# Shaping a nanobody against the molybdopterin synthase sulfur carrier subunit

The starting design is a 118-residue nanobody, a single antibody domain with three binding loops called CDR1, CDR2 and CDR3. Its target is the molybdopterin synthase sulfur carrier subunit from the mammalian group Laurasiatheria. All structures and binding outcomes described here come from structure prediction, not from experiment. At the outset, the calculation cannot say with any assurance where the nanobody sits on the target.

Target sequence: MVPRCQVEVLYFAKSAEIAGIRSETISVPQEIKALQLWNEIETRHPGLADVRNQVIFAVRQEYVELGDQLLLLQSGDEIAIIPPISGG

Starting nanobody: QVQLVESGGGLVQPGGSLRLSCVDSRSIPRIDYDNWYRQAPGKERELVAALILGTIEQYADSVKGRFTISRDNAKNTVYLQMRDLKPEDTAVYYCNLEDARSDEPGPWGQGTQVTVSS

Co-folded model of the target and the binder:
């Protein structure tokens, strides 16, 4: 059995608009690749696919590239989905 | 209840520098992002800089490389350091501080005028 933990996903600005909520708690494996974690979040909110290549993905307030980076999570960790600022 | 006070604006020549300050006298239990917006006459308010989760800096393309956002938690103050100012930076600058878990929009202050003119 793969250990799981409860993490809080925070949606900022446009990503909150897409998700329809500003935060939620989800159950995820404690050990998970960054891209796999994103895919679990995107499955819950398919509209996030529109901003996937634009957002900053942060774990415990540190930037994480979406890819094969292996994350070691703990219950209570925060995952932030932060869209970029559009220039004017 | 509006308890944000922006300051540090003024009249400056092109190429000059200013540092804006935003002091929040409210005790917000958690601030997930600090924002600086600006509004020029006849234009809509635009986001120019954000400090997210206290560590991640984002900037509008028009100010990238010239503006720096920072926060001094001891003073509960957010700064916008502006360098190499241009006439198109002329606007009223506003800060806005938000907690991502709150349903309430963050408060707006009065703003501070920045005028870049030779």
């Amino acid at each position: 059995m793969v250990p799981r933990c409860q993490v809080e996903v925070l949606y900022f600005a446009k990503s909150a608009e897409i998700a329809g909520i500003r935060s939620e708690t989800i159950s995820v494996p404690q050990e998970i690749k960054a891209l796999q974690l994103w895919n679990e979040i995107e499955t819950r909110h398919p509209g996030l696919a529109d901003v996937r290549n634009q957002v900053i993905f942060a774990v415990r307030q540190e930037y994480v590239e979406l890819g094969d980076q292996l994350l070691l999570l703990q219950s209570g960790d925060e995952i932030a989905i932060i869209p970029p600022i559009s220039g004017g | 209840q509006v308890q944000l006070v922006e300051s540090g604006g003024g009249l400056v020549q092109p190429g000059g520098s200013l540092r804006l300050s935003c002091v929040d006298s409210r005790s917000i239990p958690r601030i997930d992002y600090d924002n600086w917006y600006r509004q020029a006459p006849g234009k809509e308010r635009e986001l120019v800089a954000a400090l997210i989760l206290g560590t991640i800096e984002q900037y509008a393309d028009s100010v990238k490389g010239r503006f720096t956002i920072s926060r001094d938690n001891a003073k509960n103050t957010v700064y916008l350091q502006m360098r190499d100012l241009k006439p198109e930076d002329t606007a009223v600058y506003y800060c806005n501080l938000e907690d991502a878990r709150s349903d309430e929009p963050g408060p707006w202050g009065q703003g501070t005028q920045v005028t870049v003119s030779s």

Residues are numbered sequentially along each chain, without an antibody numbering scheme. Every change is in the nanobody, and each variant is built from the running best and compared with it.

## The three binding loops

The first variant combines Y33R in CDR1, G54K in CDR2 and A100Q in CDR3. It scores above the starting design and becomes the running best, carrying all three changes forward.

The nanobody now has a defined position. Its Q100 forms a hydrogen bond with the backbone of target Y11 and rests against target F12 and R22. Glutamine suits such a spot because its methylene groups can lie along a neighboring side chain while its amide reaches a polar partner. The new R33 also leans on target F12, whereas K54 makes no lasting contact. Since the changes arrive together, none can take the credit alone.

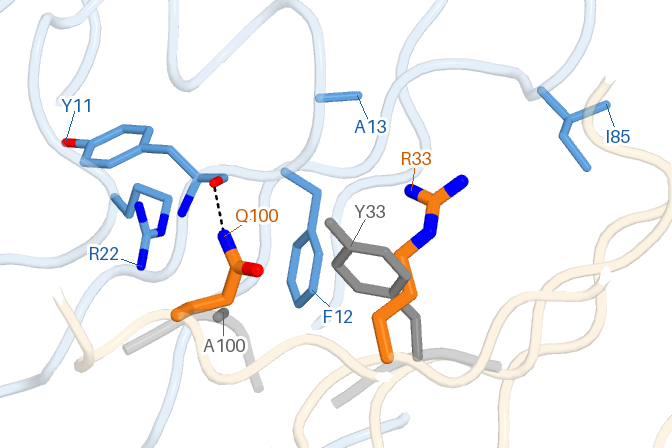
A100Q and Y33R near target Y11, F12, A13, R22 and I85, with old side chains in gray, new ones in orange and target residues in blue. Throughout, dashed lines are the polar contacts of just the one model drawn; a bond that most other predictions lack is treated as absent in the text.

Q100W replaces the new glutamine with tryptophan. The calculation strongly disfavors it, and Q100 stays. Where glutamine bonds to the backbone of target Y11 and fits against F12 and R22, the tryptophan variant has no reliable placement at all. A rigid indole ring probably cannot reproduce the fit and hydrogen bond of a slender amide.

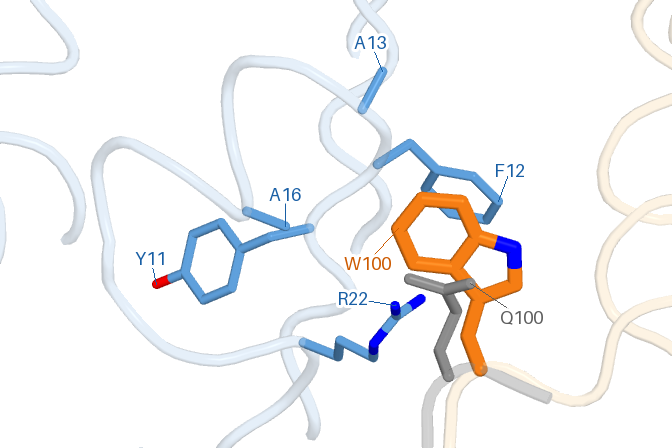
Q100W beside target Y11, F12, A13, A16 and R22.

One position along CDR3, R101L exchanges arginine for leucine. The modelled interaction gets much weaker, so R101 is retained. The arginine lies against target E8 and forms salt bridges with E8 and E78, both on strands. With leucine, the nanobody's position becomes uncertain. The likely reason is that a short, nonpolar side chain offers nothing to this acidic patch.

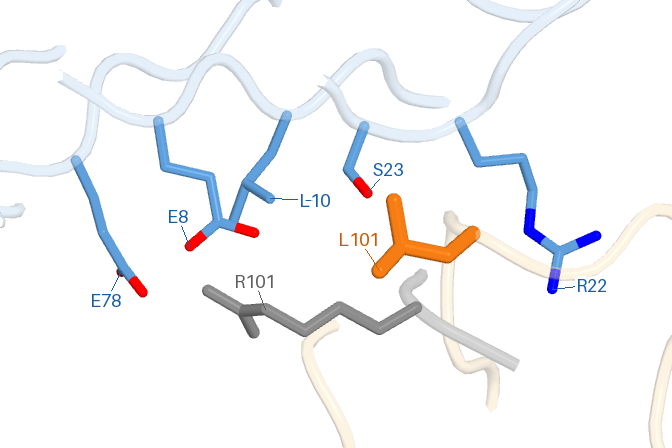
R101L, with the variant laid onto the earlier design's pose, near target E8, L10, R22, S23 and E78.

The next variant makes a change in each loop: R33G, I52V and Q100A. It scores below the running best and is set aside.

Glycine at 33 gives up the contact with target F12. Alanine at 100 touches target L10 and F12 but loses the hydrogen bond to Y11 and the contact with R22. Valine at 52 keeps the partners isoleucine had, target F12 and I82. Elsewhere, nanobody T55 loses its hydrogen bond to the backbone of target Q61. This variant alone cannot show which change is responsible.

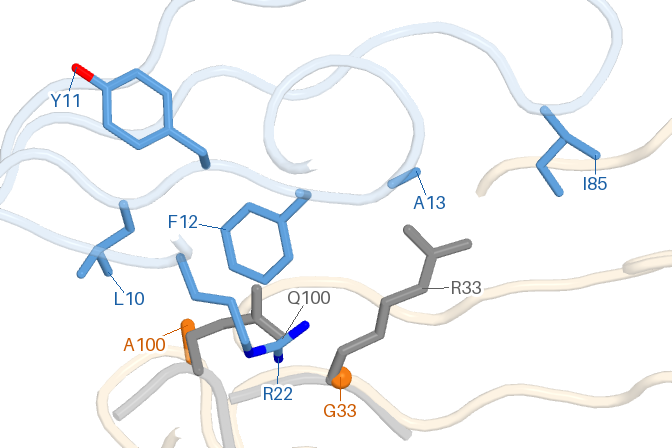
Q100A and R33G with target L10, Y11, F12, A13, R22 and I85.

## CDR2 and the surface from target F12 to I85

I52V is now made by itself. It is computed to be favorable, and V52 joins the running best. Both side chains sit against target F12 and I82, so the contacts do not explain the gain. Valine keeps the branched, hydrophobic character of isoleucine with one carbon fewer, and may simply fit more comfortably. The result also suggests that the previous loss came from R33G, Q100A or both: a useful change can be hidden by the ones that accompany it.

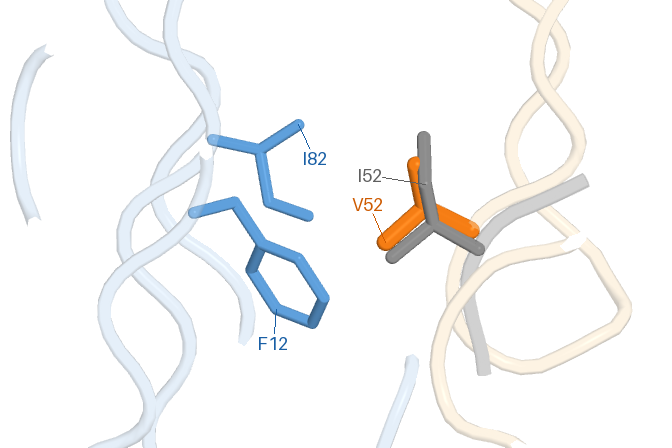
I52V next to target F12 and I82.

V52E puts a negative charge at the same position. The calculation disfavors it, leaving valine in place. Glutamate still touches target I82 but loses F12. Nanobody L53 gains contact with target I82, and nanobody Q58 with target P84, without making up the difference. A carboxylate is costly to remove from water, and these nonpolar neighbors presumably give little in return.

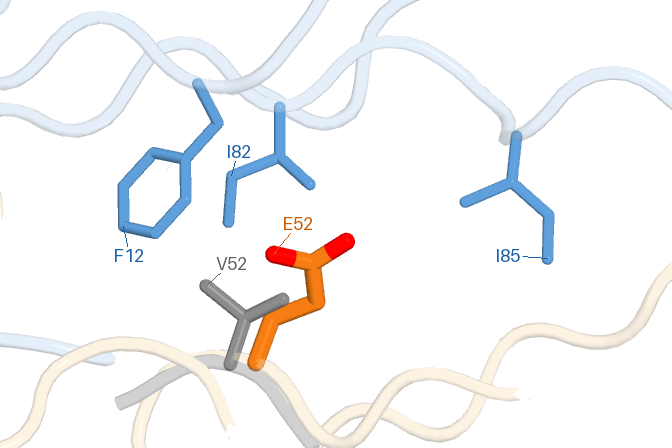
V52E among target F12, I82 and I85.

With V52F, the position holds an aromatic ring. The modelled interaction gets weaker, and V52 remains. Phenylalanine keeps target F12 and I82 and reaches I85 as well. Nanobody I56 also gains contact with target I82, while nanobody Q58 meets target P84 and hydrogen bonds to the backbone of I85. These added contacts do not account for the loss. One reading, consistent with isoleucine and glutamate too, is that this site suits a side chain that is both nonpolar and compact.

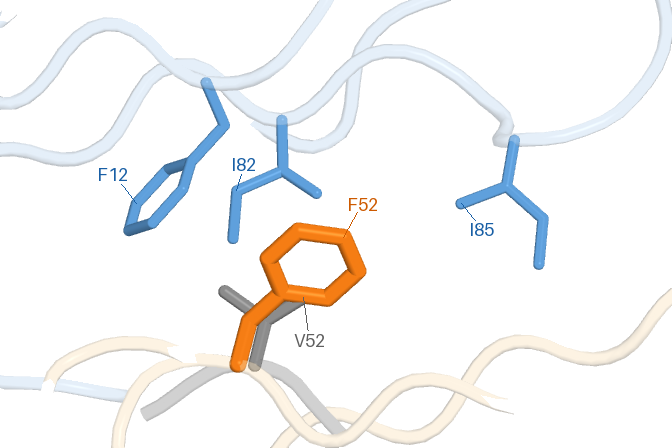
V52F among target F12, I82 and I85.

Farther along CDR2, Q58F swaps glutamine for phenylalanine. This variant scores far below the running best and is dropped. Q58 hydrogen bonds to the backbone of target P83 and lies against I85, whereas the F58 variant cannot be placed with confidence. Although this target loop has nonpolar side chains, its backbone still offers a polar partner, and a phenyl ring cannot replace that hydrogen bond. This plausibly contributes to the loss.

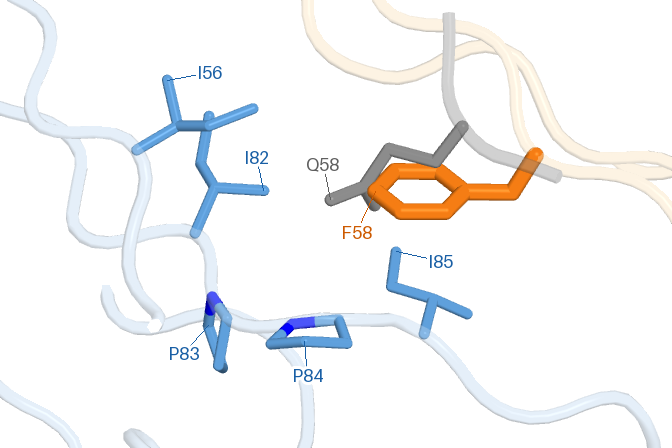
Q58F near target I56, I82, P83, P84 and I85.

## CDR3 alongside target R22

D99E lengthens an acidic side chain in CDR3 by one carbon. The modelled interaction is essentially unchanged, and the running best keeps D99. Either residue hydrogen bonds to target R22 through its own backbone, which probably explains why the extra length matters so little.

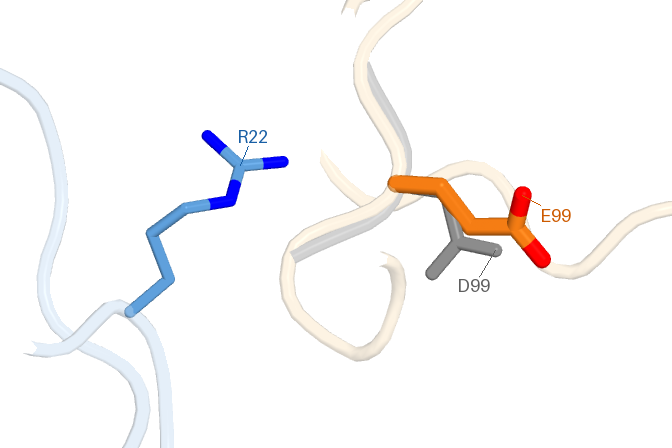
D99E beside target R22.

S102D adds a negative charge nearby. It scores about level with the running best and is not carried forward. Here too, a hydrogen bond from the nanobody backbone to target R22 survives the change. Nanobody R30 gains a salt bridge with target E8, but the variant has no net predicted benefit.

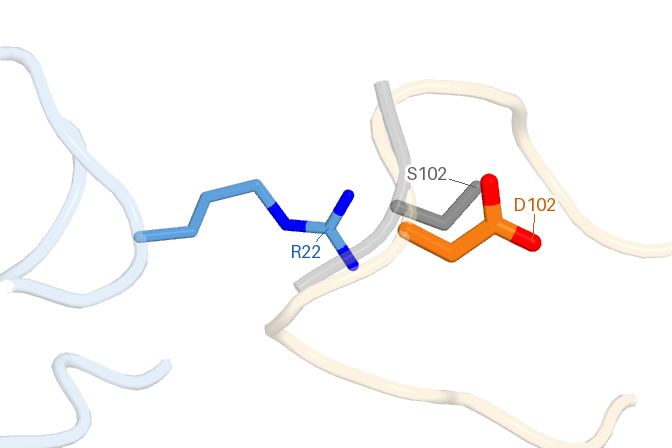
S102D beside target R22.

## CDR2 near target Q61

T55R replaces a small polar residue with a long, positive one. The calculation is about neutral on it, so T55 stays. Threonine hydrogen bonds to the backbone of target Q61. Arginine instead rests against Q61 and forms a salt bridge with target E62, apparently trading one polar interaction for another of similar worth.

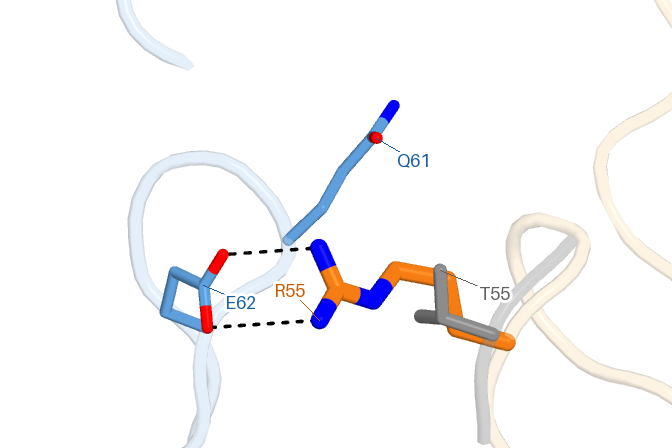
T55R with target Q61 and E62.

L53V shortens the hydrophobic residue next to nanobody V52. The change is favored by the calculation, and this variant becomes the running best.

Leucine contacts target F12 and Q61; valine keeps both and adds A80. Nanobody T55 now also lies against target Q61, and in CDR1, R30 forms a salt bridge with target E8. Nanobody D32 comes close to target E78, a potentially repulsive pairing of negative charges. That a smaller side chain brings new contacts across two loops suggests the nanobody settles a little closer to the target.

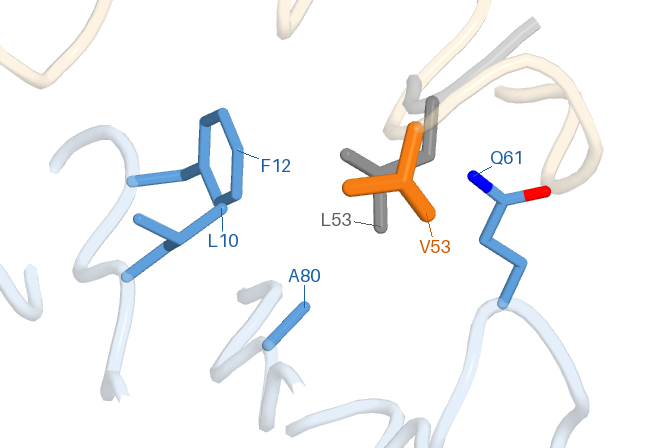
L53V among target L10, F12, Q61 and A80.

## Around target Y11, F12 and E8

Q100Y places tyrosine in CDR3. It is computed to be strongly unfavorable, and Q100 is kept. The ring touches target Y11, F12 and R22, but glutamine's hydrogen bond to the Y11 backbone is gone. Surface contact appears to be a poor substitute for that bond, in keeping with the earlier tryptophan and alanine variants.

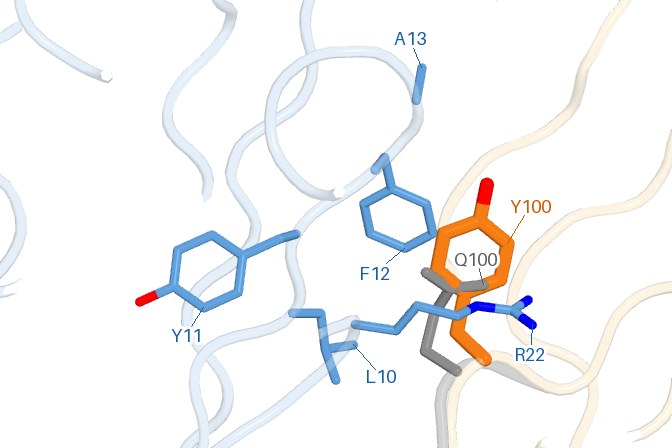
Q100Y near target L10, Y11, F12, A13 and R22.

Another variant joins three chemically conservative changes: D32E in CDR1, Y59F in CDR2 and R101K in CDR3. Together they make the modelled interaction much weaker, and none is adopted.

Glutamate at 32 keeps the contact with target F12 and, unlike aspartate, is not close to target E78. Position 59 only grazes target I85 with either ring. Lysine at 101 has no stable partner, whereas arginine lies against target E8 and forms a salt bridge with it. R101K is the likeliest cause, given the R101L result, although it is not isolated here. Lysine preserves the charge but lacks the reach and broad hydrogen-bonding tip of arginine.

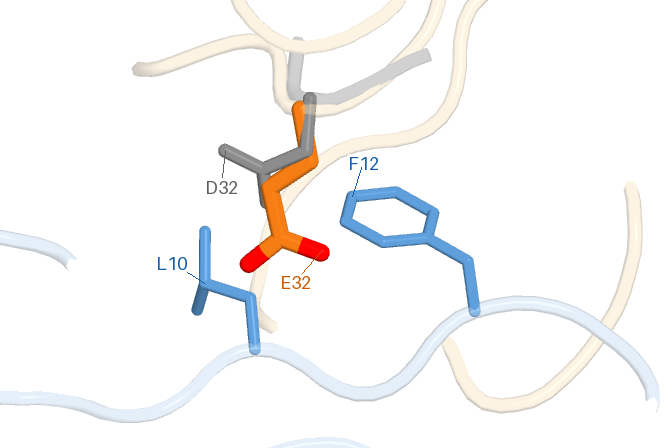
D32E next to target L10 and F12.

Q100W is made again, this time with V52 and V53 present. It scores far below the running best, which keeps its glutamine. As before, the bond to target Y11 and the contacts with F12 and R22 give way to a complex with no dependable arrangement. The smaller CDR2 side chains do not appear to help accommodate tryptophan.

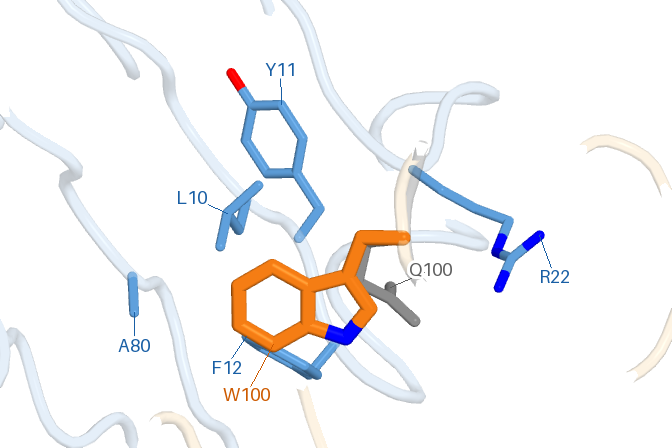
Q100W, with the variant laid onto the earlier design's pose, near target L10, Y11, F12, R22 and A80.

## CDR2 at target P83

Q58I introduces a branched aliphatic side chain. The calculation disfavors it by a wide margin, and Q58 stays. Glutamine bonds to the backbone of target P83 while touching I85; with isoleucine, the nanobody's placement is unresolved. An aromatic and an aliphatic replacement fare alike, which points to the missing amide more than to any one shape.

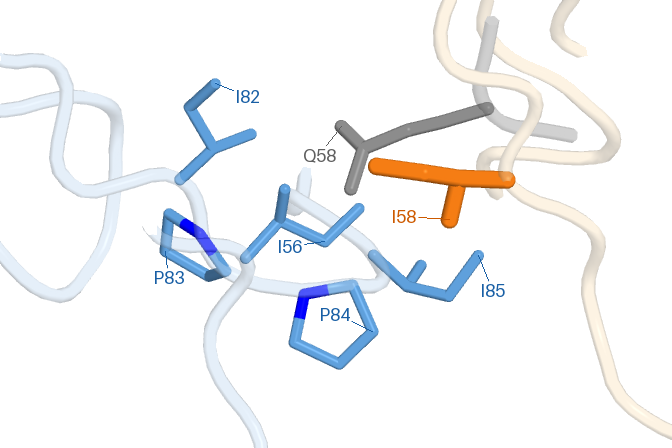
Q58I near target I56, I82, P83, P84 and I85.

## The resulting interface

The best design overall is the running best established by L53V. It carries Y33R, I52V, L53V, G54K and A100Q, scores far above the starting design, and has a confidently predicted interface.

Final nanobody: QVQLVESGGGLVQPGGSLRLSCVDSRSIPRIDRDNWYRQAPGKERELVAALVVKTIEQYADSVKGRFTISRDNAKNTVYLQMRDLKPEDTAVYYCNLEDQRSDEPGPWGQGTQVTVSS

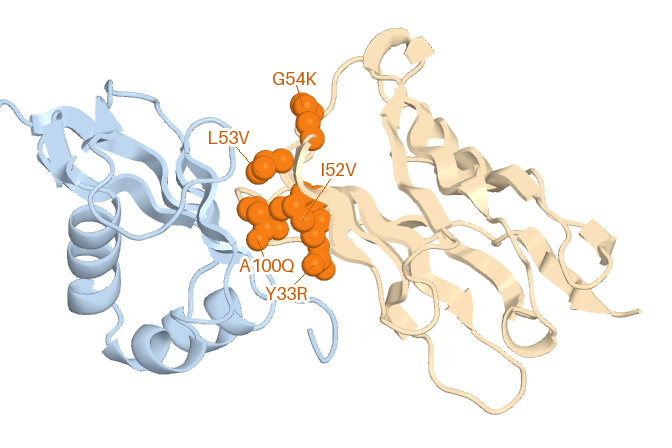
The whole final complex, with the target in pale blue, the nanobody in pale orange and the side chains that differ from the start as orange spheres.

## What this target wants from a binder

The predictions favor a binder that surrounds target F12, here with D32, R33, V52, V53 and Q100. Compact hydrophobic side chains do best at nanobody positions 52 and 53: valine scores above the larger residues tried at each, and above glutamate at 52. The nonpolar contact extends through nanobody I56, against target I56 and I82, and framework L47, against target I85, although neither position was varied.

Around this center, the predictions favor glutamine at nanobody positions 58 and 100, where it can hydrogen bond to the target backbone at P83 and Y11, respectively. They also favor arginine at 101, facing target E8. Nanobody R30 serves the same acidic patch, pairing with target E8 and E78. Nanobody positions 55, 99 and 102 each tolerate the one replacement tried, without a predicted gain.

The changes to avoid, according to the calculation, are bulky aromatics at 100, nonpolar residues at 58, extra bulk or negative charge at 52, and loss of the arginine at 101, probably even to lysine. Added contacts alone are a poor guide on this target, where predicted binding seems to depend more on close fit and well-placed polar groups.